# Side-chain changes in a minibinder for adenosylmethionine decarboxylase

A histidine sits among the hydrophobic and small polar side chains of a sheet in the target, adenosylmethionine decarboxylase from Chloroflexota. Against this sheet and its neighbouring loops lie two helices of a 92-residue minibinder. All structures and binding effects described here are inferred by computation, not observed in experiments.

Target sequence: MHLIIDGYGSNVEILKSEEFIYRLLDQYPAEIGMTKISSPVVVRYTGDDWGISGFVMIAESHISIHTFVERCYVNIDVFSCKDFDAEQAIKDLSERLQLTERTTQLIDRDGQRFSRPGEKDRIAYTRL

Starting binder: HHHLSRREQARRIVGRTRQSVVVAREAMRELAREEAEARSGEARERARRLRRRARRIAIEHAETELEMLEILGDREAYEEMARIYEELMAGS

Predicted starting complex, target first:
Amino acid sequence: MHLIIDGYGSNVEILKSEEFIYRLLDQYPAEIGMTKISSPVVVRYTGDDWGISGFVMIAESHISIHTFVERCYVNIDVFSCKDFDAEQAIKDLSERLQLTERTTQLIDRDGQRFSRPGEKDRIAYTRL
Amino acid sequence: HHHLSRREQARRIVGRTRQSVVVAREAMRELAREEAEARSGEARERARRLRRRARRIAIEHAETELEMLEILGDREAYEEMARIYEELMAGS
């Protein structure tokens, strides 16, 4: 199961905060019944379209968050080989990140990978 | 947001997949340091196992990135990510 959230209208102070993103990745997996297997990694990236990138490995796969501070935009990926309550995750993450608008995609990617150029796999999209 | 064209969707995916490759590779570097500093075989093997998992995650995102860059026709970015992908496939 792969949940994609594209969030908009967030608070700039949250989106530029390495500490906030770290704490979110450190604490949130347990709230959806997932177990961290390593500490989160958070990197500030600079230059055009700057922000914070965060990543945490969980027993079921991983969670990543990327902020784009000048655009007040965040994307979140929740990858899990087991099911989780995607609607609750969308609600919780929207509240924590103070999103005013979002789009979401839920993809069932059983054994799937993207092919190299010249090969194609199908990607299923679900909008909520 | 409104319905996005295929190219606009690819541009959004490219941005997040590239950053996911960057942060997964940083996790690989941290785990390589943990492996080198490990004081027991168990700690060393745990760090090695986790690094392999982070590498697999980076590979998956790099493959997505390459597909999206092909859609965009961005040859320079494609070749840059292809080099990173080759490094990941070599076990770096």

That histidine is the target's His66, and binder residues Gln19 and Ser20 meet it from helix 1. Further along that helix, Val23 and Ala27 rest on the target's Val41 and Phe55. From helix 2, Leu50 and Arg53 cover the target's Ile37 and Met57. Each variant is compared with its parent, the best design up to that point.

## Q19R

What Q19R does to predicted binding, relative to the starting design, is improve it greatly. Binder Gln19 lies against the target's Tyr45 and His66 and hydrogen-bonds to Ser53. Arginine retains these interactions, extends its packing to Gly51, Ser53 and Phe68, and adds hydrogen bonds to the target backbone at Asp49 and Thr67.

The likely benefit is a long side chain that can lie along aromatic rings while its tip donates hydrogen bonds to backbone carbonyls. The pose also shifts: binder Arg16 gives up its salt bridge to the target's Asp6 and touches Ile4, while binder Val23 gains the target's Val43. This variant becomes the parent.

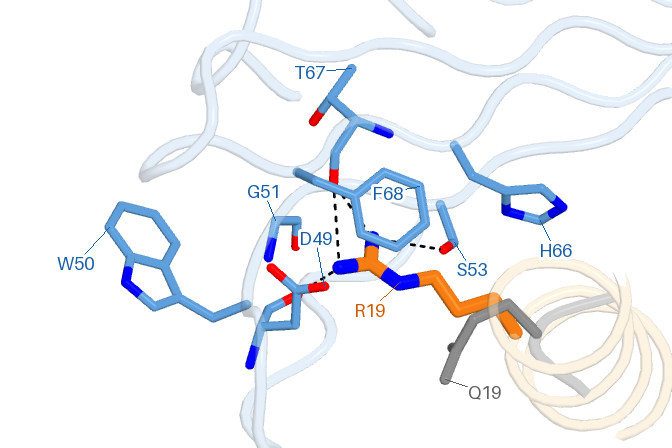
Q19R, with the old side chain in gray, the new one in orange and target residues in blue, including Asp49, Ser53, His66, Thr67 and Phe68. The close-ups each come from a single predicted structure, whose polar contacts are dashed; only those that persist from model to model count as bonds in the text.

## E63T

When E63T is modelled, the complex is essentially unaffected. Neither glutamate nor threonine at this position on binder helix 2 makes a lasting contact with the target, which probably explains why the lost charge matters little. The parent keeps Glu63.

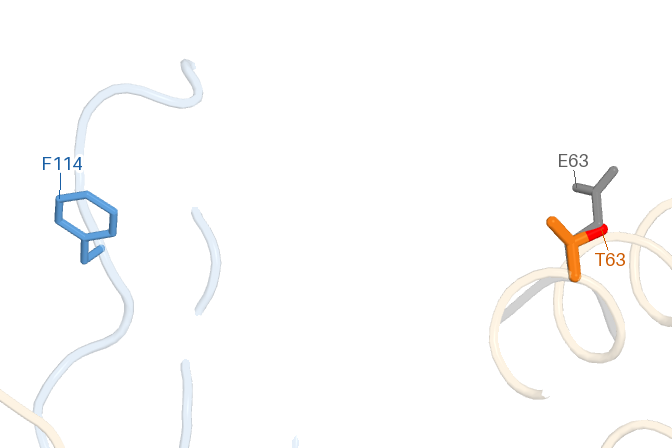
E63T, shown with the target's Phe114.

## A27L

With A27L put into the binder, predicted affinity falls sharply. Ala27 on helix 1 sits against the target's Val41 and Phe55. Leucine touches both and reaches Met57 too, but the pose moves. Binder Val23 loses the target's Val41 and Gly54, and binder Glu26 loses Val43.

A methyl group seems to be about what this spot can hold, with the larger side chain gaining contact at its neighbours' expense. Ala27 stays.

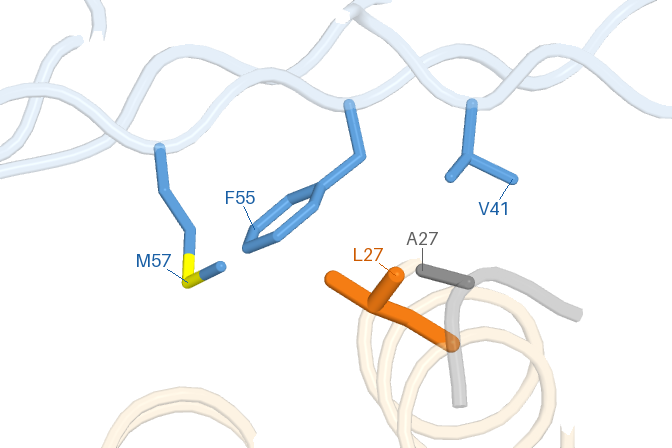
A27L, shown with the target's Val41, Phe55 and Met57.

## E67F

With E67F in place, modelled binding is weaker than for the parent. Binder Glu67 on helix 2 has no persistent partner on the target, and phenylalanine finds none either, so the contacts do not explain the decline. The change is dropped.

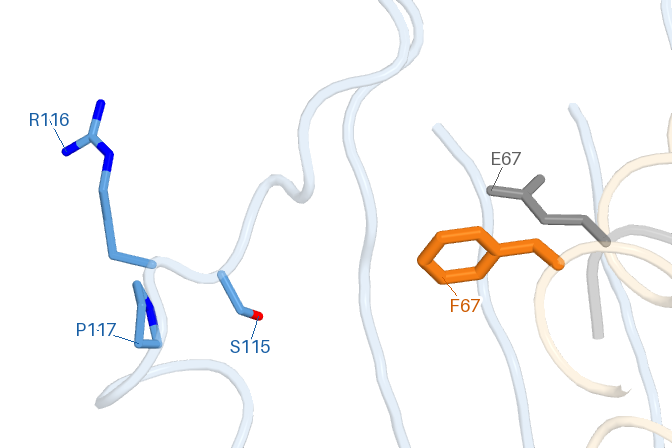
E67F, shown with the target's Ser115, Arg116 and Pro117.

## R53P

The predicted effect of R53P is a large reduction in binding. Binder Arg53 lies across the target's Ile37 and Met57 and hydrogen-bonds to the backbone of Ile58, Ala59 and Ser61. Proline retains only the Met57 contact. It also lacks the amide hydrogen that a helix uses for its own bonding, so it may distort helix 2.

The pose shifts, and helix 1 is affected too. Binder Arg19 loses its hydrogen bonds to the target's Ser53 and Thr67, and binder Val23 leaves Val41. Binder Ile13 and Arg16 gain interactions, including the Arg16 salt bridge to the target's Asp6, but apparently too little to compensate. Arg53 is retained.

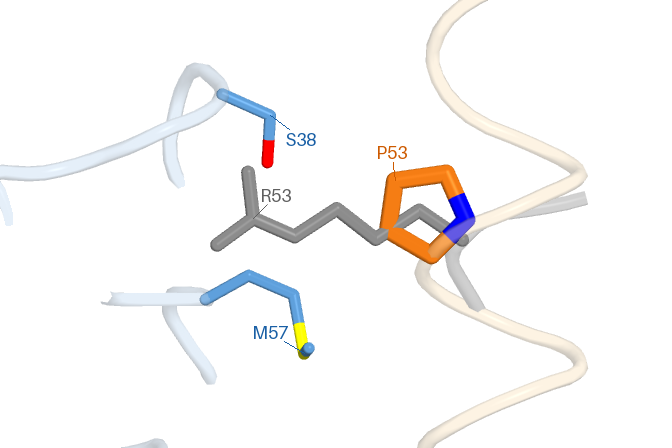
R53P, with the old binder laid onto the new pose and the target's Ser38 and Met57 drawn.

## R12K

Modelling R12K leaves the complex about as stable as before. In this comparison, Arg12 on binder helix 1 forms a salt bridge with the target's Asp6 and a hydrogen bond with Tyr8. Lysine preserves the charge pairing and lets the hydrogen bond go, which suggests that the Tyr8 bond contributes little. The parent is unchanged.

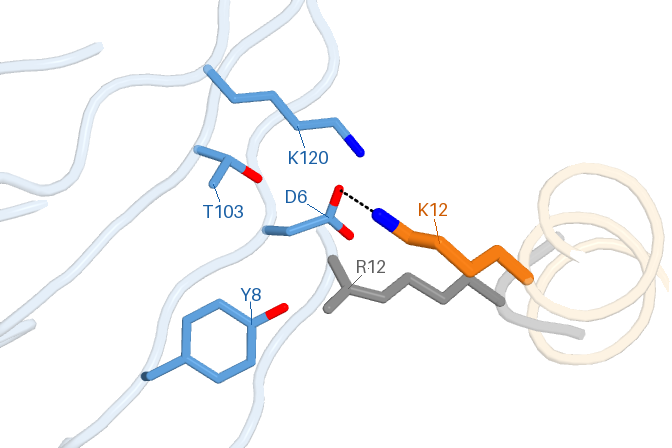
R12K, shown with the target's Asp6, Tyr8, Thr103 and Lys120.

## E30R

When E30R goes into the binder, predicted affinity rises. Glutamate and arginine at this helix 1 position both touch the target's Val41, and the only other contact difference is that binder Arg16 leaves the target's Ile4. The contacts therefore do not account for the gain. Reversing the charge could alter longer-range electrostatics or interactions within the binder, but that is conjecture. The parent now carries Q19R+E30R.

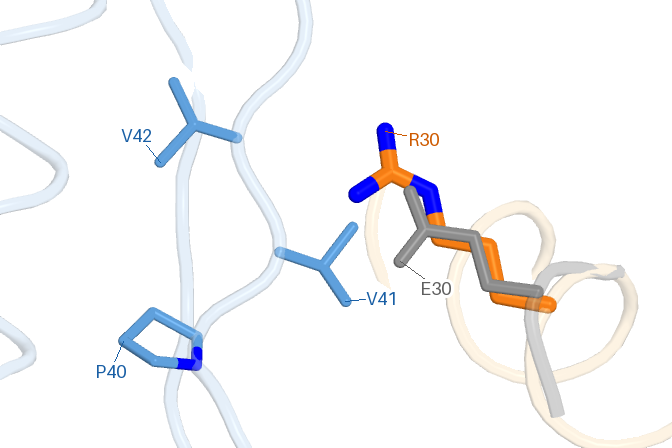
E30R, shown with the target's Pro40, Val41 and Val42.

## R16M

With R16M in place, binding is predicted to be weaker than for the parent. Methionine rests on the target's Asn75 just as binder Arg16 does, and further along helix 1, Ala24 loses contact with the target's Phe55.

Arg16 pairs with the target's Asp6 in some models, though not in this comparison. Removing a positive charge near that acidic residue is a plausible cost, but no broken salt bridge confirms it. Arg16 stays.

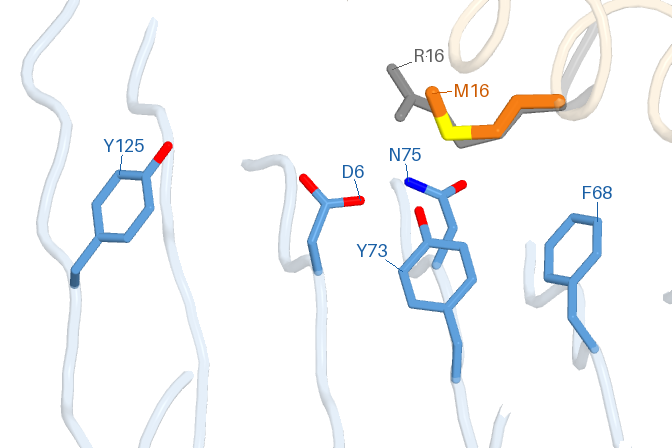
R16M, shown with target residues including Asp6, Tyr73 and Asn75.

## R18Q

R18Q does essentially nothing to predicted binding. Arg18 on binder helix 1 leans on the target's Tyr45, which the shorter glutamine only grazes. Meanwhile, binder Arg16 picks up the target's Ile4 and a salt bridge to Asp77, and binder Val23 loses Val43. These differences may cancel, or the Tyr45 contact from position 18 may simply be minor. The change is not carried forward.

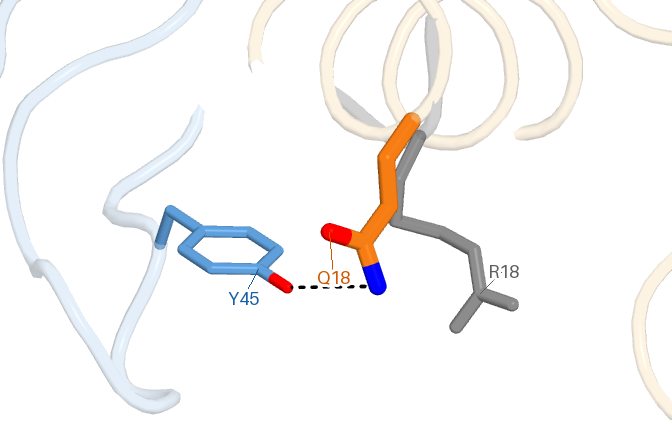
R18Q, shown with the target's Tyr45.

## S20F

When S20F is modelled, the stability of the complex hardly moves. Binder Ser20 hydrogen-bonds to the target's His66. Phenylalanine cannot make that bond, and instead spreads over Phe55, His62, Ser64 and His66, while binder Ile57 loses the target's Met57.

There appears to be room for a large side chain here, but the added packing seems only to offset what is lost. The parent keeps Ser20.

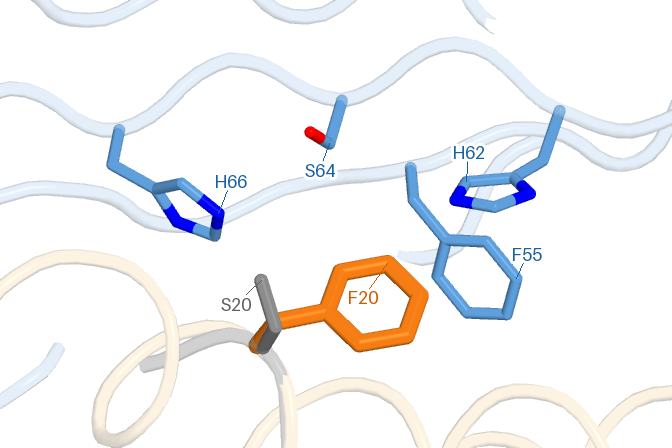
S20F, shown with the target's Phe55, His62, Ser64 and His66.

## V23W

Putting V23W into the binder makes predicted affinity fall steeply. Val23 on helix 1 nestles among the target's Val41, Val43, Ser53, Gly54 and Phe55. With tryptophan, the binder has no reliable modelled placement, so its new contacts cannot be described. The indole ring is probably too large for a space that valine already fills. Val23 stays.

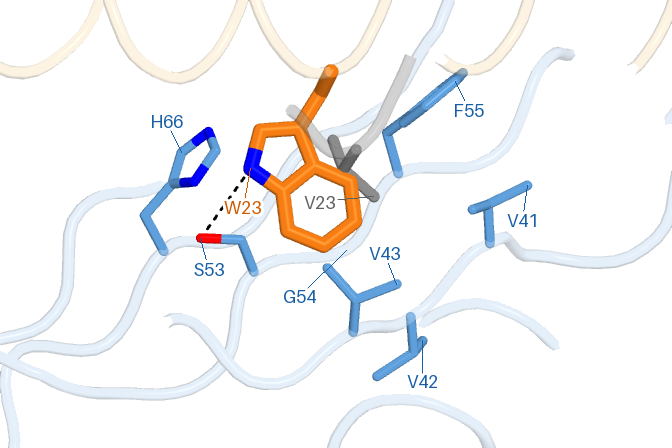
V23W, shown with target residues including Val41, Val43, Ser53, Gly54 and Phe55.

## L50F

With L50F in place, computed binding is weaker than for the parent. Leu50 on binder helix 2 spans the target's Ile37 and Met57. Phenylalanine touches only Ile37, and binder Arg53 loses its own contact with that residue. New packing on helix 1, from Arg12 to the target's Tyr73 and from Arg19 to Gly51, does not seem to make up the difference.

The flat, rigid ring probably fits this hydrophobic patch less well than a branched aliphatic chain. The change is dropped.

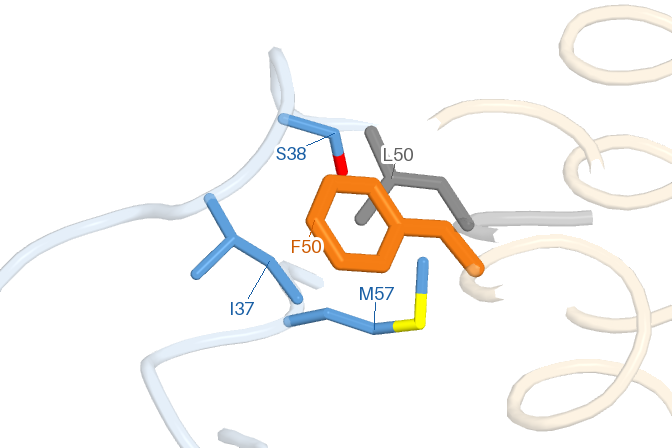
L50F, shown with the target's Ile37, Ser38 and Met57.

## L50I

What L50I does to predicted binding is next to nothing. Like leucine, isoleucine at binder position 50 touches both Ile37 and Met57 on the target. Taken with the phenylalanine variant, this suggests that covering both residues matters more than where the side chain branches. Leu50 remains in the parent.

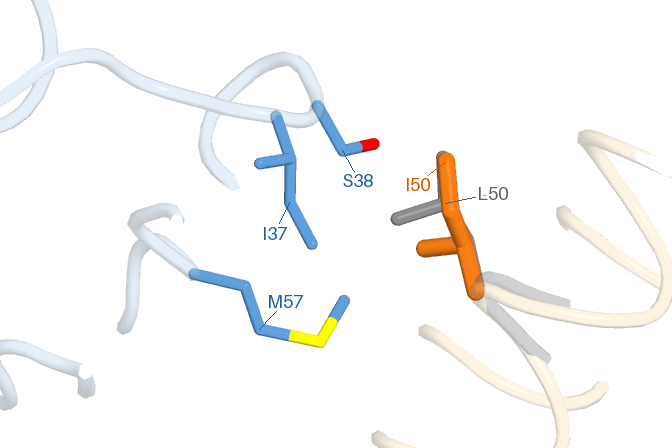
L50I, shown with the target's Ile37, Ser38 and Met57.

## R19Y

When R19Y is modelled, the complex is strongly destabilized. In the parent, binder Arg19 hydrogen-bonds to the target's Ser53 and to the backbone of Asp49, Ile52 and Thr67. Tyrosine still lies against Tyr45, His66 and Phe68, but makes none of those bonds. Binder Arg18 and Val23 also lose the target's Tyr45 and Val43, respectively, while binder Arg16 gains Asp77 and binder Arg53 gains Ala59.

Glutamine, arginine and tyrosine all pack against aromatic residues here, but only arginine bonds to the target backbone. That network is the likeliest source of its advantage, and Arg19 stays.

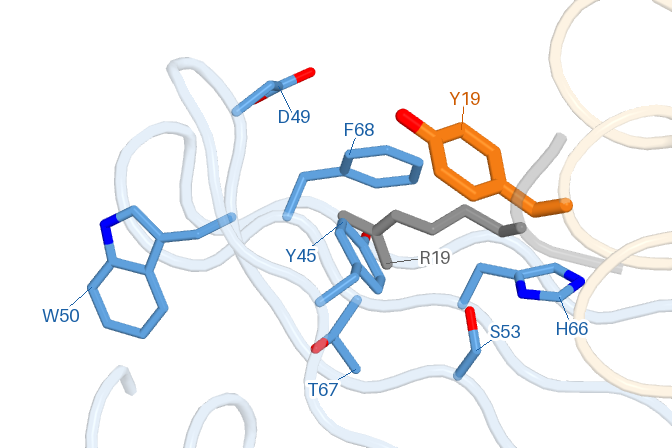
R19Y, shown with target residues including Tyr45, Asp49, Ser53, His66, Thr67 and Phe68.

## R12K revisited

When R12K is put into the Q19R+E30R parent, predicted affinity holds. This time binder Arg12 has no consistent target contact, and lysine only brushes the target's Asp6 and Thr103. Both comparisons fit a peripheral position where either positive side chain serves. Arg12 is kept.

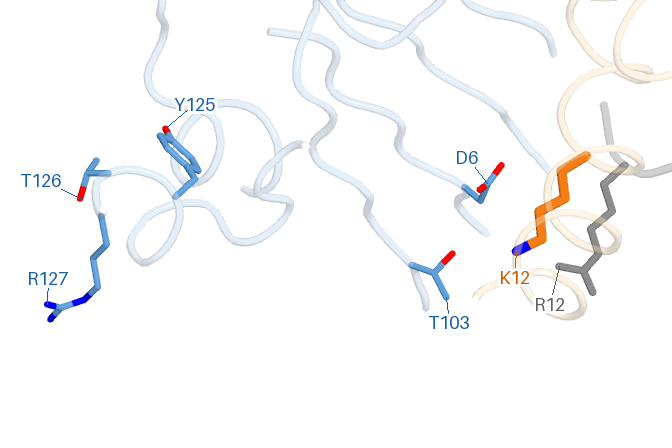
R12K, shown with target residues including Asp6, Thr103 and Tyr125.

## S20Q

With S20Q in place, predicted binding is stronger than for the parent. Like serine, glutamine at binder position 20 hydrogen-bonds to the target's His66, and its longer chain also packs against that residue. The gain comes despite lost contacts between binder Val23, Ala24 and Arg30 and the target's Gly54, Phe55 and Val41, respectively.

Serine offers the hydrogen bond and phenylalanine offers packing, so glutamine may do better by providing both. The change is carried forward.

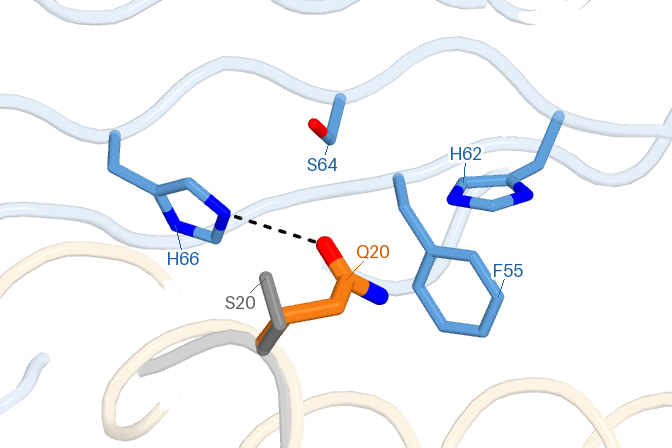
S20Q, shown with the target's Phe55, His62, Ser64 and His66.

## The resulting design

The best design overall is Q19R+S20Q+E30R. It is predicted to bind far better than the starting binder, and its interface is modelled with confidence.

Final binder: HHHLSRREQARRIVGRTRRQVVVAREAMRRLAREEAEARSGEARERARRLRRRARRIAIEHAETELEMLEILGDREAYEEMARIYEELMAGS

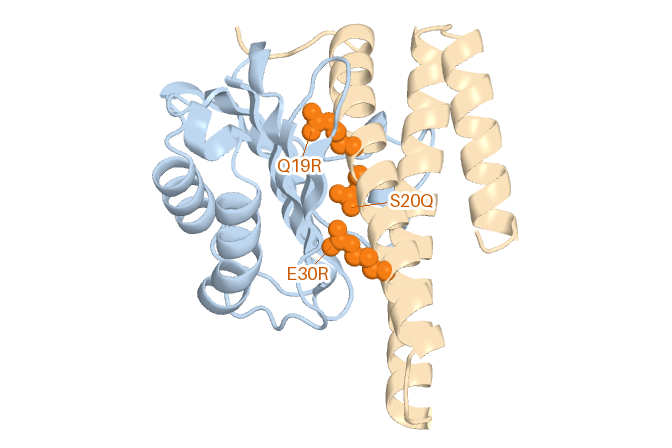
The final complex, with the target in pale blue, the binder in pale orange and the side chains changed by Q19R+S20Q+E30R as orange spheres.

## What this target wants from a binder

The predictions favor long polar side chains around the target's His66. Binder position 19 does best with arginine, which lies along Tyr45, His66 and Phe68 while bonding to Ser53 and nearby backbone. Position 20 does best with glutamine, which both touches His66 and hydrogen-bonds to it.

Over the target's Val41 and Phe55, the models prefer small hydrophobic side chains, as in binder Val23 and Ala27. The target's Ile37 and Met57 suit leucine or isoleucine at binder position 50, with Arg53 alongside to add packing and reach the target backbone.

Arginine is also favored over methionine at binder position 16 and over glutamate at 30, for less certain reasons; Arg30 has no steady target contact in the final model. Binder positions 12, 18 and 63 tolerate the changes tried.

The predictions argue against tryptophan at binder position 23, leucine at 27, tyrosine at 19, proline at 53 and phenylalanine at 50 or 67. At this site, extra bulk is expected to help when it preserves or extends hydrogen bonding and leaves the helices seated on the sheet.